# Substitutions in a minibinder against an ECF sigma factor

The surface this binder covered was largely helical, with hydrophobic side chains set among charged ones. It belonged to an RNA polymerase sigma-70 factor of the ECF subfamily, from Actinomycetes. All structures and binding effects here came from computational prediction, with none measured at the bench.

Target sequence: MTASPMVQQSTVSHVSSAERADFDGFYAANAAQITAQIRAYVGDLAEAEDLVAEAFCRALARWGAISAYDNPATWVRRVAWNLATSRLRRAAVLRRFLRWQRPVHDDGPGPERLDLEQALSELNERHRKAVILRYMAGMTTAEIAEQEGVAETTVRSWLTRGKAALAQRLRIDDTTPRFEENR

Starting binder, 65 residues: FEHLSNDEQLDILIAEYMLTRQMLRRTIRAGAGGSPVGRRIRRTLAVLRRMIARVLARDQREAAQ

Initially, the binder's first helix lay against target residues including Leu116, Tyr135 and Met136, while its second met the stretch from Lys163 to Leu170. Each variant was built on the running best and compared with it.

## Variant 1: Phe1→Ala, Tyr17→Phe, Arg49→Pro

Together, Phe1→Ala, Tyr17→Phe and Arg49→Pro ranked worse. The binder's Phe1, in a loop, had rested on target Val93, and its Tyr17 on target Leu116. Its Arg49 had hydrogen-bonded to the target backbone at Leu114 and Leu170. The variant could not be placed reliably. Proline cannot donate those bonds and tends to disrupt helices, making it a plausible but unproven cause.

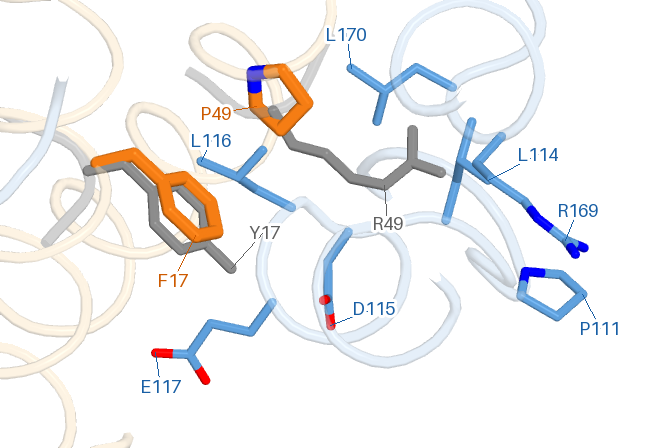
Arg49→Pro and Tyr17→Phe near target Leu114, Leu116 and Leu170, with old side chains gray, new ones orange and target residues blue. Only one of the repeated predictions is pictured each time, with dashes for its possible hydrogen bonds; some don't hold up in repeat predictions, and the text doesn't count them.

## Variant 2: Phe1→Ile, Asp59→Tyr

With Phe1→Ile and Asp59→Tyr, the binder was predicted to bind more weakly. Asp59, on its second helix, had formed a salt bridge with target Lys163, which neutral tyrosine cannot replace. No dependable binding mode emerged, and changing the residue that met target Val93 may also have mattered.

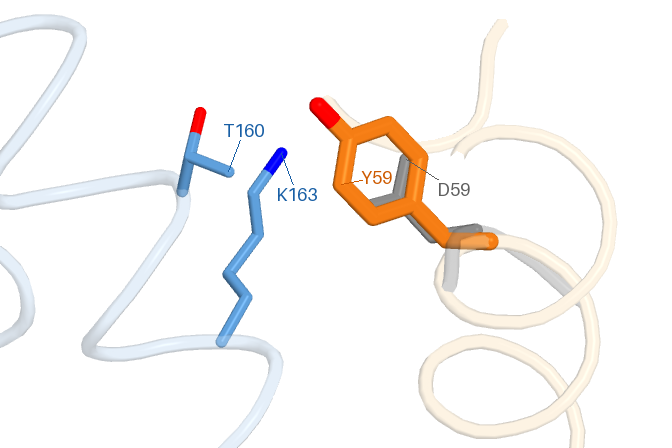
Asp59→Tyr overlaid on the earlier pose, beside target Thr160 and Lys163.

## Variant 3: Leu56→Gln

Leu56→Gln alone ranked far worse. This second-helix leucine had nestled against target Lys163, Leu166 and Ala167, and without it the binder's placement became uncertain. A polar amide probably suited that largely nonpolar patch poorly.

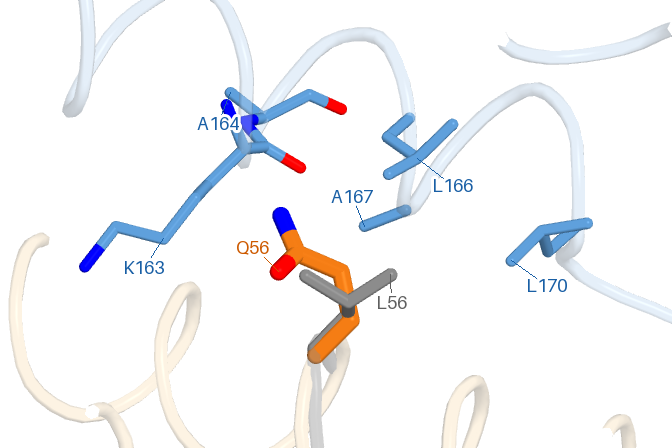
Leu56→Gln overlaid on the earlier pose, near target Lys163, Leu166 and Ala167.

## Variant 4: Leu10→His

Leu10→His was predicted to bind far more weakly. Leu10, on the binder's first helix, had leaned on target Tyr135, and the variant found no convincing position. The more polar histidine was likely a poor substitute in that hydrophobic contact. The starting design remained the running best.

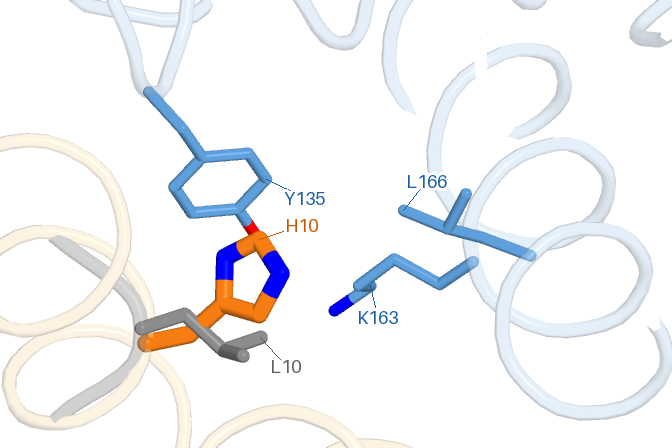
Leu10→His overlaid on the earlier pose, near target Tyr135, Lys163 and Leu166.

## Variant 5: Gln22→Val, Arg25→Asp

The first-helix pair Gln22→Val and Arg25→Asp ranked far better and became the running best. The binder shifted on the target. Whereas Gln22 had only grazed target Glu54 and Cys57, Val22 sat against target Ala36, Arg39 and Leu45. Position 25 traded a salt bridge with target Glu117 for one with Arg39, and also touched Leu45.

Binder Met18 and Leu19 gained contacts with target Ala40 and Ala32, respectively, although binder Arg21 came close to the likewise positive Arg39. Nonpolar packing and a complementary charge apparently outweighed that repulsion, but neither substitution was tested alone.

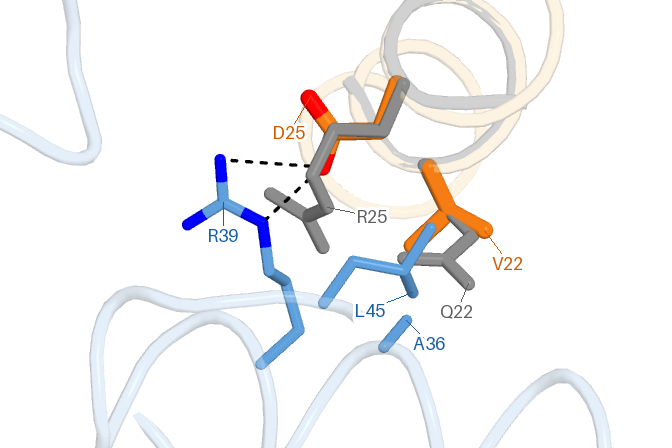
Gln22→Val and Arg25→Asp near target Ala36, Arg39 and Leu45, with the old binder overlaid on the new pose.

## Variant 6: Asp11→Met

Asp11→Met was predicted to bind more tightly and was carried forward. Both side chains reached from the first helix to target Tyr135. Flexible, nonpolar methionine probably made a better neighbor for the aromatic ring than a carboxylate, which is costly to shield from water.

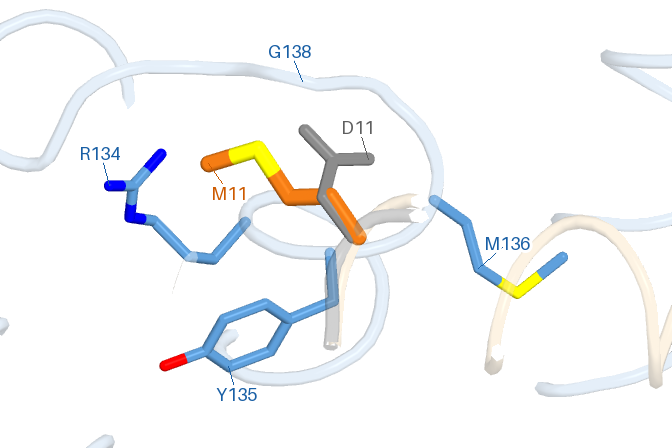
Asp11→Met beside target Arg134, Tyr135 and Met136.

## Variant 7: Asp7→Gln

Asp7→Gln left the ranking about the same and was not kept. Glutamine preserved this first-helix position's hydrogen bond and packing with target Tyr135, but gave up salt bridges to target Arg134 and Lys163. Binder Arg21 also lost its bridge to target Glu117. Those charge pairs seemingly contributed little overall.

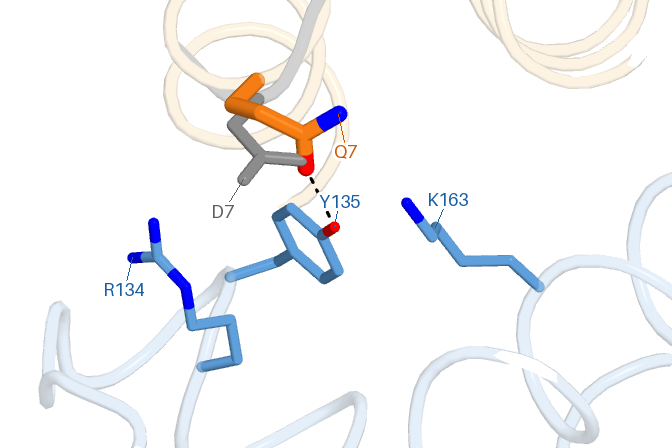
Asp7→Gln beside target Arg134, Tyr135 and Lys163.

## Variant 8: Leu10→Tyr, Ala15→Pro, Met23→Glu

Combining Leu10→Tyr, Ala15→Pro and Met23→Glu ranked better, and all three first-helix substitutions entered the running best. Tyr10 kept the contact with target Tyr135 and extended to Lys163. Pro15 settled against target Tyr135 and Met136, which alanine had only brushed. Position 23 had no consistent partner before or after. Fuller packing may have offset proline's usual cost within a helix, though the credit could not be divided.

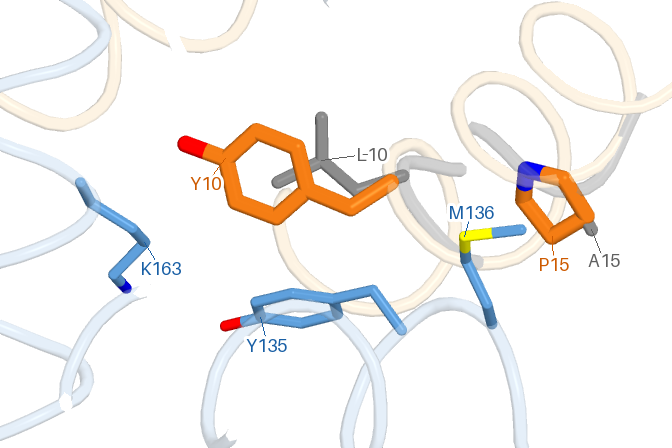
Leu10→Tyr and Ala15→Pro near target Tyr135, Met136 and Lys163.

## Variant 9: Tyr10→Ala, Met18→Asn

Tyr10→Ala with Met18→Asn was predicted to bind far more weakly. Tyr10 had covered target Tyr135 and Lys163, while Met18 had spanned target Arg39, Ala40, Glu117 and Met136. No trustworthy complex resulted, presumably because alanine and the short, polar asparagine left too little hydrophobic surface on the first helix.

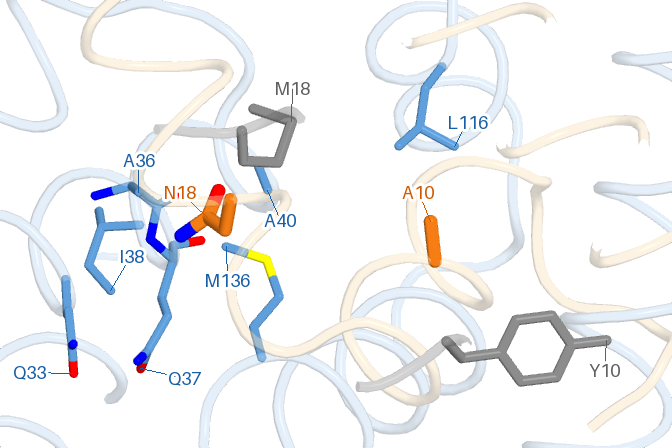
Met18→Asn and Tyr10→Ala overlaid on the earlier pose, with target Ala36, Ala40, Leu116 and Met136.

## Variant 10: Pro15→Thr, Thr44→Glu, Arg54→Glu

The set Pro15→Thr, Thr44→Glu and Arg54→Glu ranked worse. Thr15 hydrogen-bonded to the backbone of target Tyr135 but lacked proline's packing against Tyr135 and Met136. Binder Tyr17 lost its hydrogen bond to the backbone of target Leu116 and gained contact with Glu117, which binder Met18 no longer touched. Second-helix positions 44 and 54 had no lasting target contact in either form, so suspicion fell on position 15.

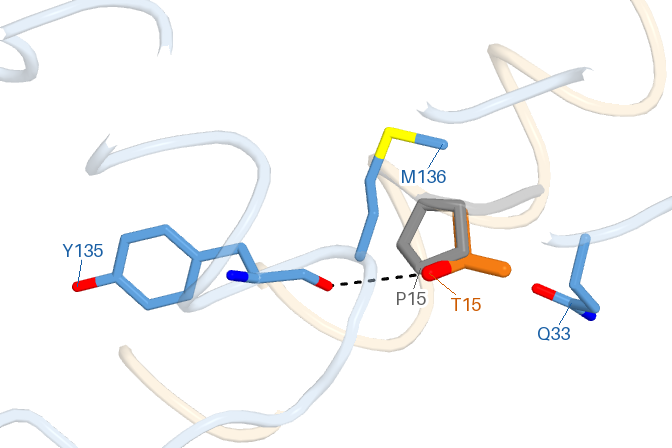
Pro15→Thr near target Gln33, Tyr135 and Met136.

## Variant 11: Arg43→Leu, Arg50→Glu

Arg43→Leu plus Arg50→Glu ranked roughly level with the running best and was not adopted. On the second helix, position 43 stayed free of regular contacts, and position 50 only skimmed target Ile172 with either charge. Binder Pro15 lost contact with target Tyr135, as did binder Arg21 with target Glu117, at no evident cost.

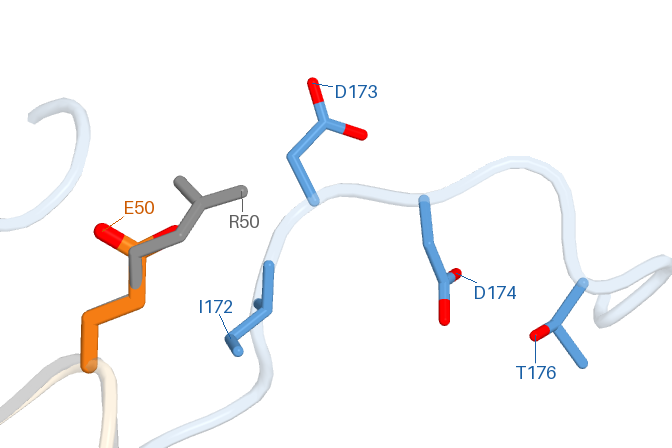
Arg50→Glu near target Ile172 and Asp174.

## Variant 12: Pro15→Ile, Arg40→Lys, Arg49→Leu

The variant carrying Pro15→Ile, Arg40→Lys and Arg49→Leu ranked far worse. Leu49 lay against target Asp115, Leu116 and Leu170, but could not supply arginine's hydrogen bonds to the target backbone. Ile15 held target Met136 without Tyr135, and position 40 remained off the interface. Binder Met18 swapped target Arg39 for Leu116, while binder Leu19 left target Ala32 and Ala36. The missing hydrogen bonds and the rearranged first-helix contacts could both have contributed.

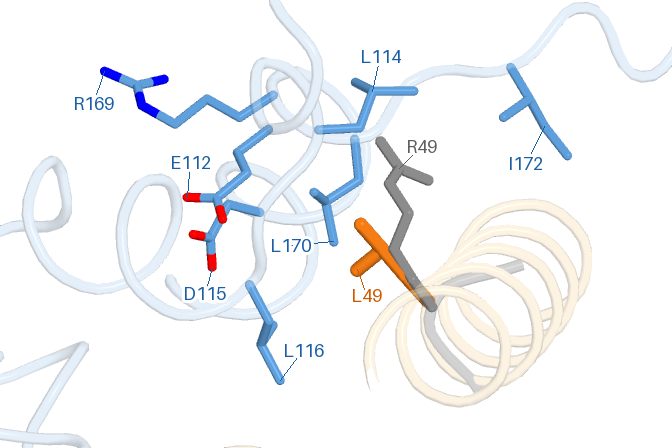
Arg49→Leu near target Leu114, Asp115, Leu116 and Leu170.

## Variant 13: Met11→Lys, Asp25→Tyr, Arg29→Glu

After Met11→Lys, Asp25→Tyr and Arg29→Glu, the binder was predicted to bind more weakly. Lys11 still touched target Tyr135 but brought a positive charge near target Arg134. Tyr25 retained contact with target Leu45 without the salt bridge to Arg39, and Glu29 forfeited arginine's bridge to target Glu49. Each substitution plausibly worsened the charge match along the first helix, though their shares were unknown.

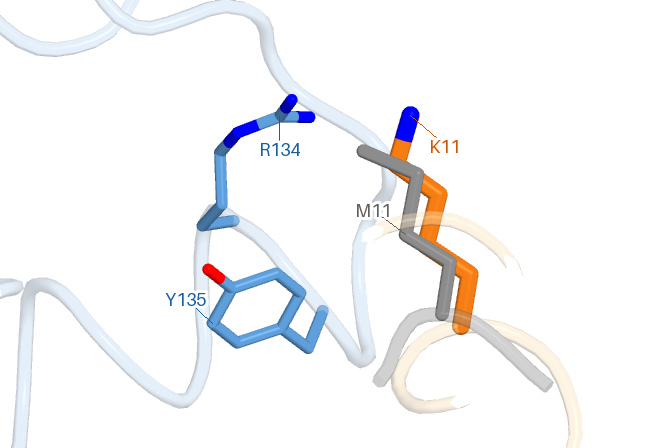
Met11→Lys beside target Arg134 and Tyr135.

## Variant 14: Tyr10→Trp, Ile52→Met, Ala53→Gly

Tyr10→Trp, Ile52→Met and Ala53→Gly together ranked far worse. Trp10 stayed on target Tyr135 and exchanged Lys163 for Leu166. Met52 made firmer contact with target Leu116 than isoleucine had, while position 53 still only grazed target Leu170. These contacts did not explain so large a drop, although glycine may have destabilized the second helix.

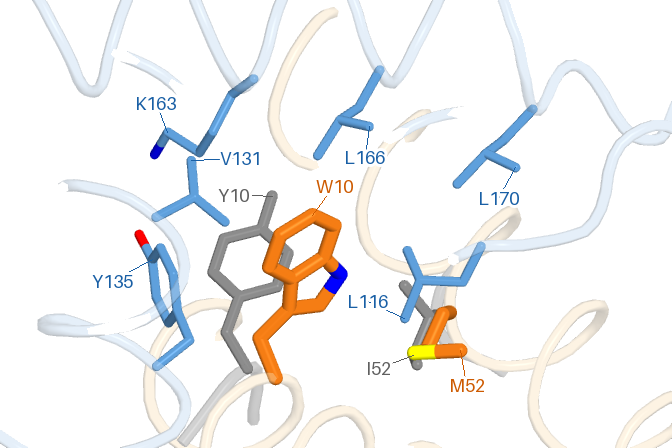
Tyr10→Trp and Ile52→Met near target Leu116, Tyr135, Lys163 and Leu166.

## Variant 15: Pro15→Thr

On its own, Pro15→Thr ranked worse. Packing against target Tyr135 and Met136 again gave way to a backbone hydrogen bond. Binder Tyr17 and Arg49 lost their bonds to the target backbone at Leu116 and Leu114, respectively, and new polar contacts with target Glu112 evidently did not compensate. This substitution could therefore have been enough to lower variant 10.

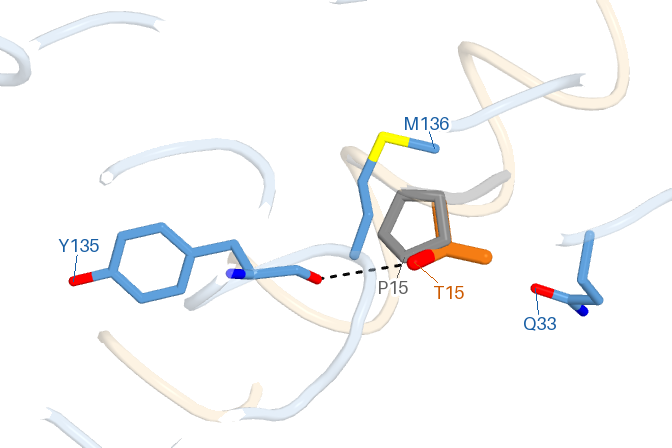
Pro15→Thr with target Gln33, Tyr135 and Met136.

## Variant 16: Arg40→Leu, Arg43→Leu

Arg40→Leu and Arg43→Leu made little difference to the ranking and were not retained. Neither second-helix position engaged the target consistently before or after, which probably explained the tolerance. Binder Pro15 again lost contact with target Tyr135 without a clear penalty.

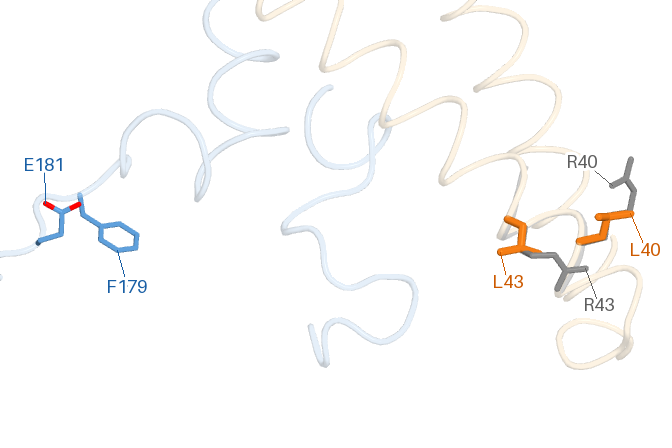
Arg43→Leu and Arg40→Leu with target Phe179 and Glu181.

## The overall best design

Variant 8 was the overall best and ranked far better than the start. It carried Leu10→Tyr, Asp11→Met, Ala15→Pro, Gln22→Val, Met23→Glu and Arg25→Asp.

Final sequence: FEHLSNDEQYMILIPEYMLTRVELDRTIRAGAGGSPVGRRIRRTLAVLRRMIARVLARDQREAAQ

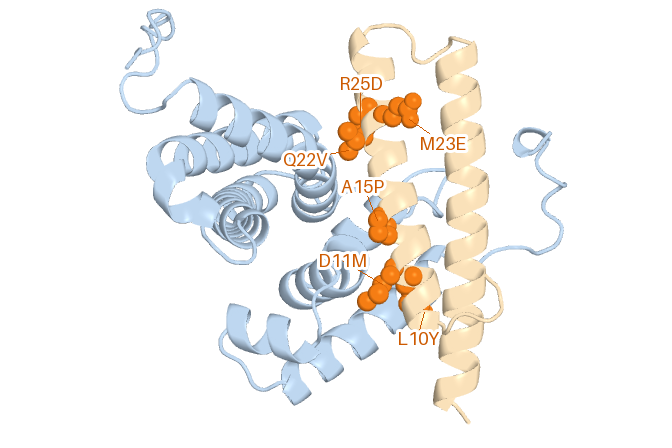
The whole final complex, with the target pale blue, the binder pale orange and side chains that differ from the start as orange spheres.

## What this target wanted from a binder

The predictions favored hydrophobic cover over target Tyr135 and Met136, supplied by binder Tyr10, Met11, Ile14, Pro15 and Met18, along with binder Leu56 against target Leu166 and Ala167. Single substitutions gave the clearest evidence: leucine over histidine at 10, methionine over aspartate at 11, proline over threonine at 15 and leucine over glutamine at 56.

Combined substitutions pointed to a compact nonpolar residue at binder position 22 and an acid at 25, facing target Arg39. More tentatively, they supported keeping binder Arg29 opposite target Glu49, binder Asp59 opposite target Lys163, and binder Arg49 bonded to the target backbone.

The predictions disfavored polar replacements in the hydrophobic contacts, and possibly a positive charge beside target Arg134. Binder Asp7 tolerated glutamine, while the changes tried at peripheral positions 40, 43 and 50 offered no gain.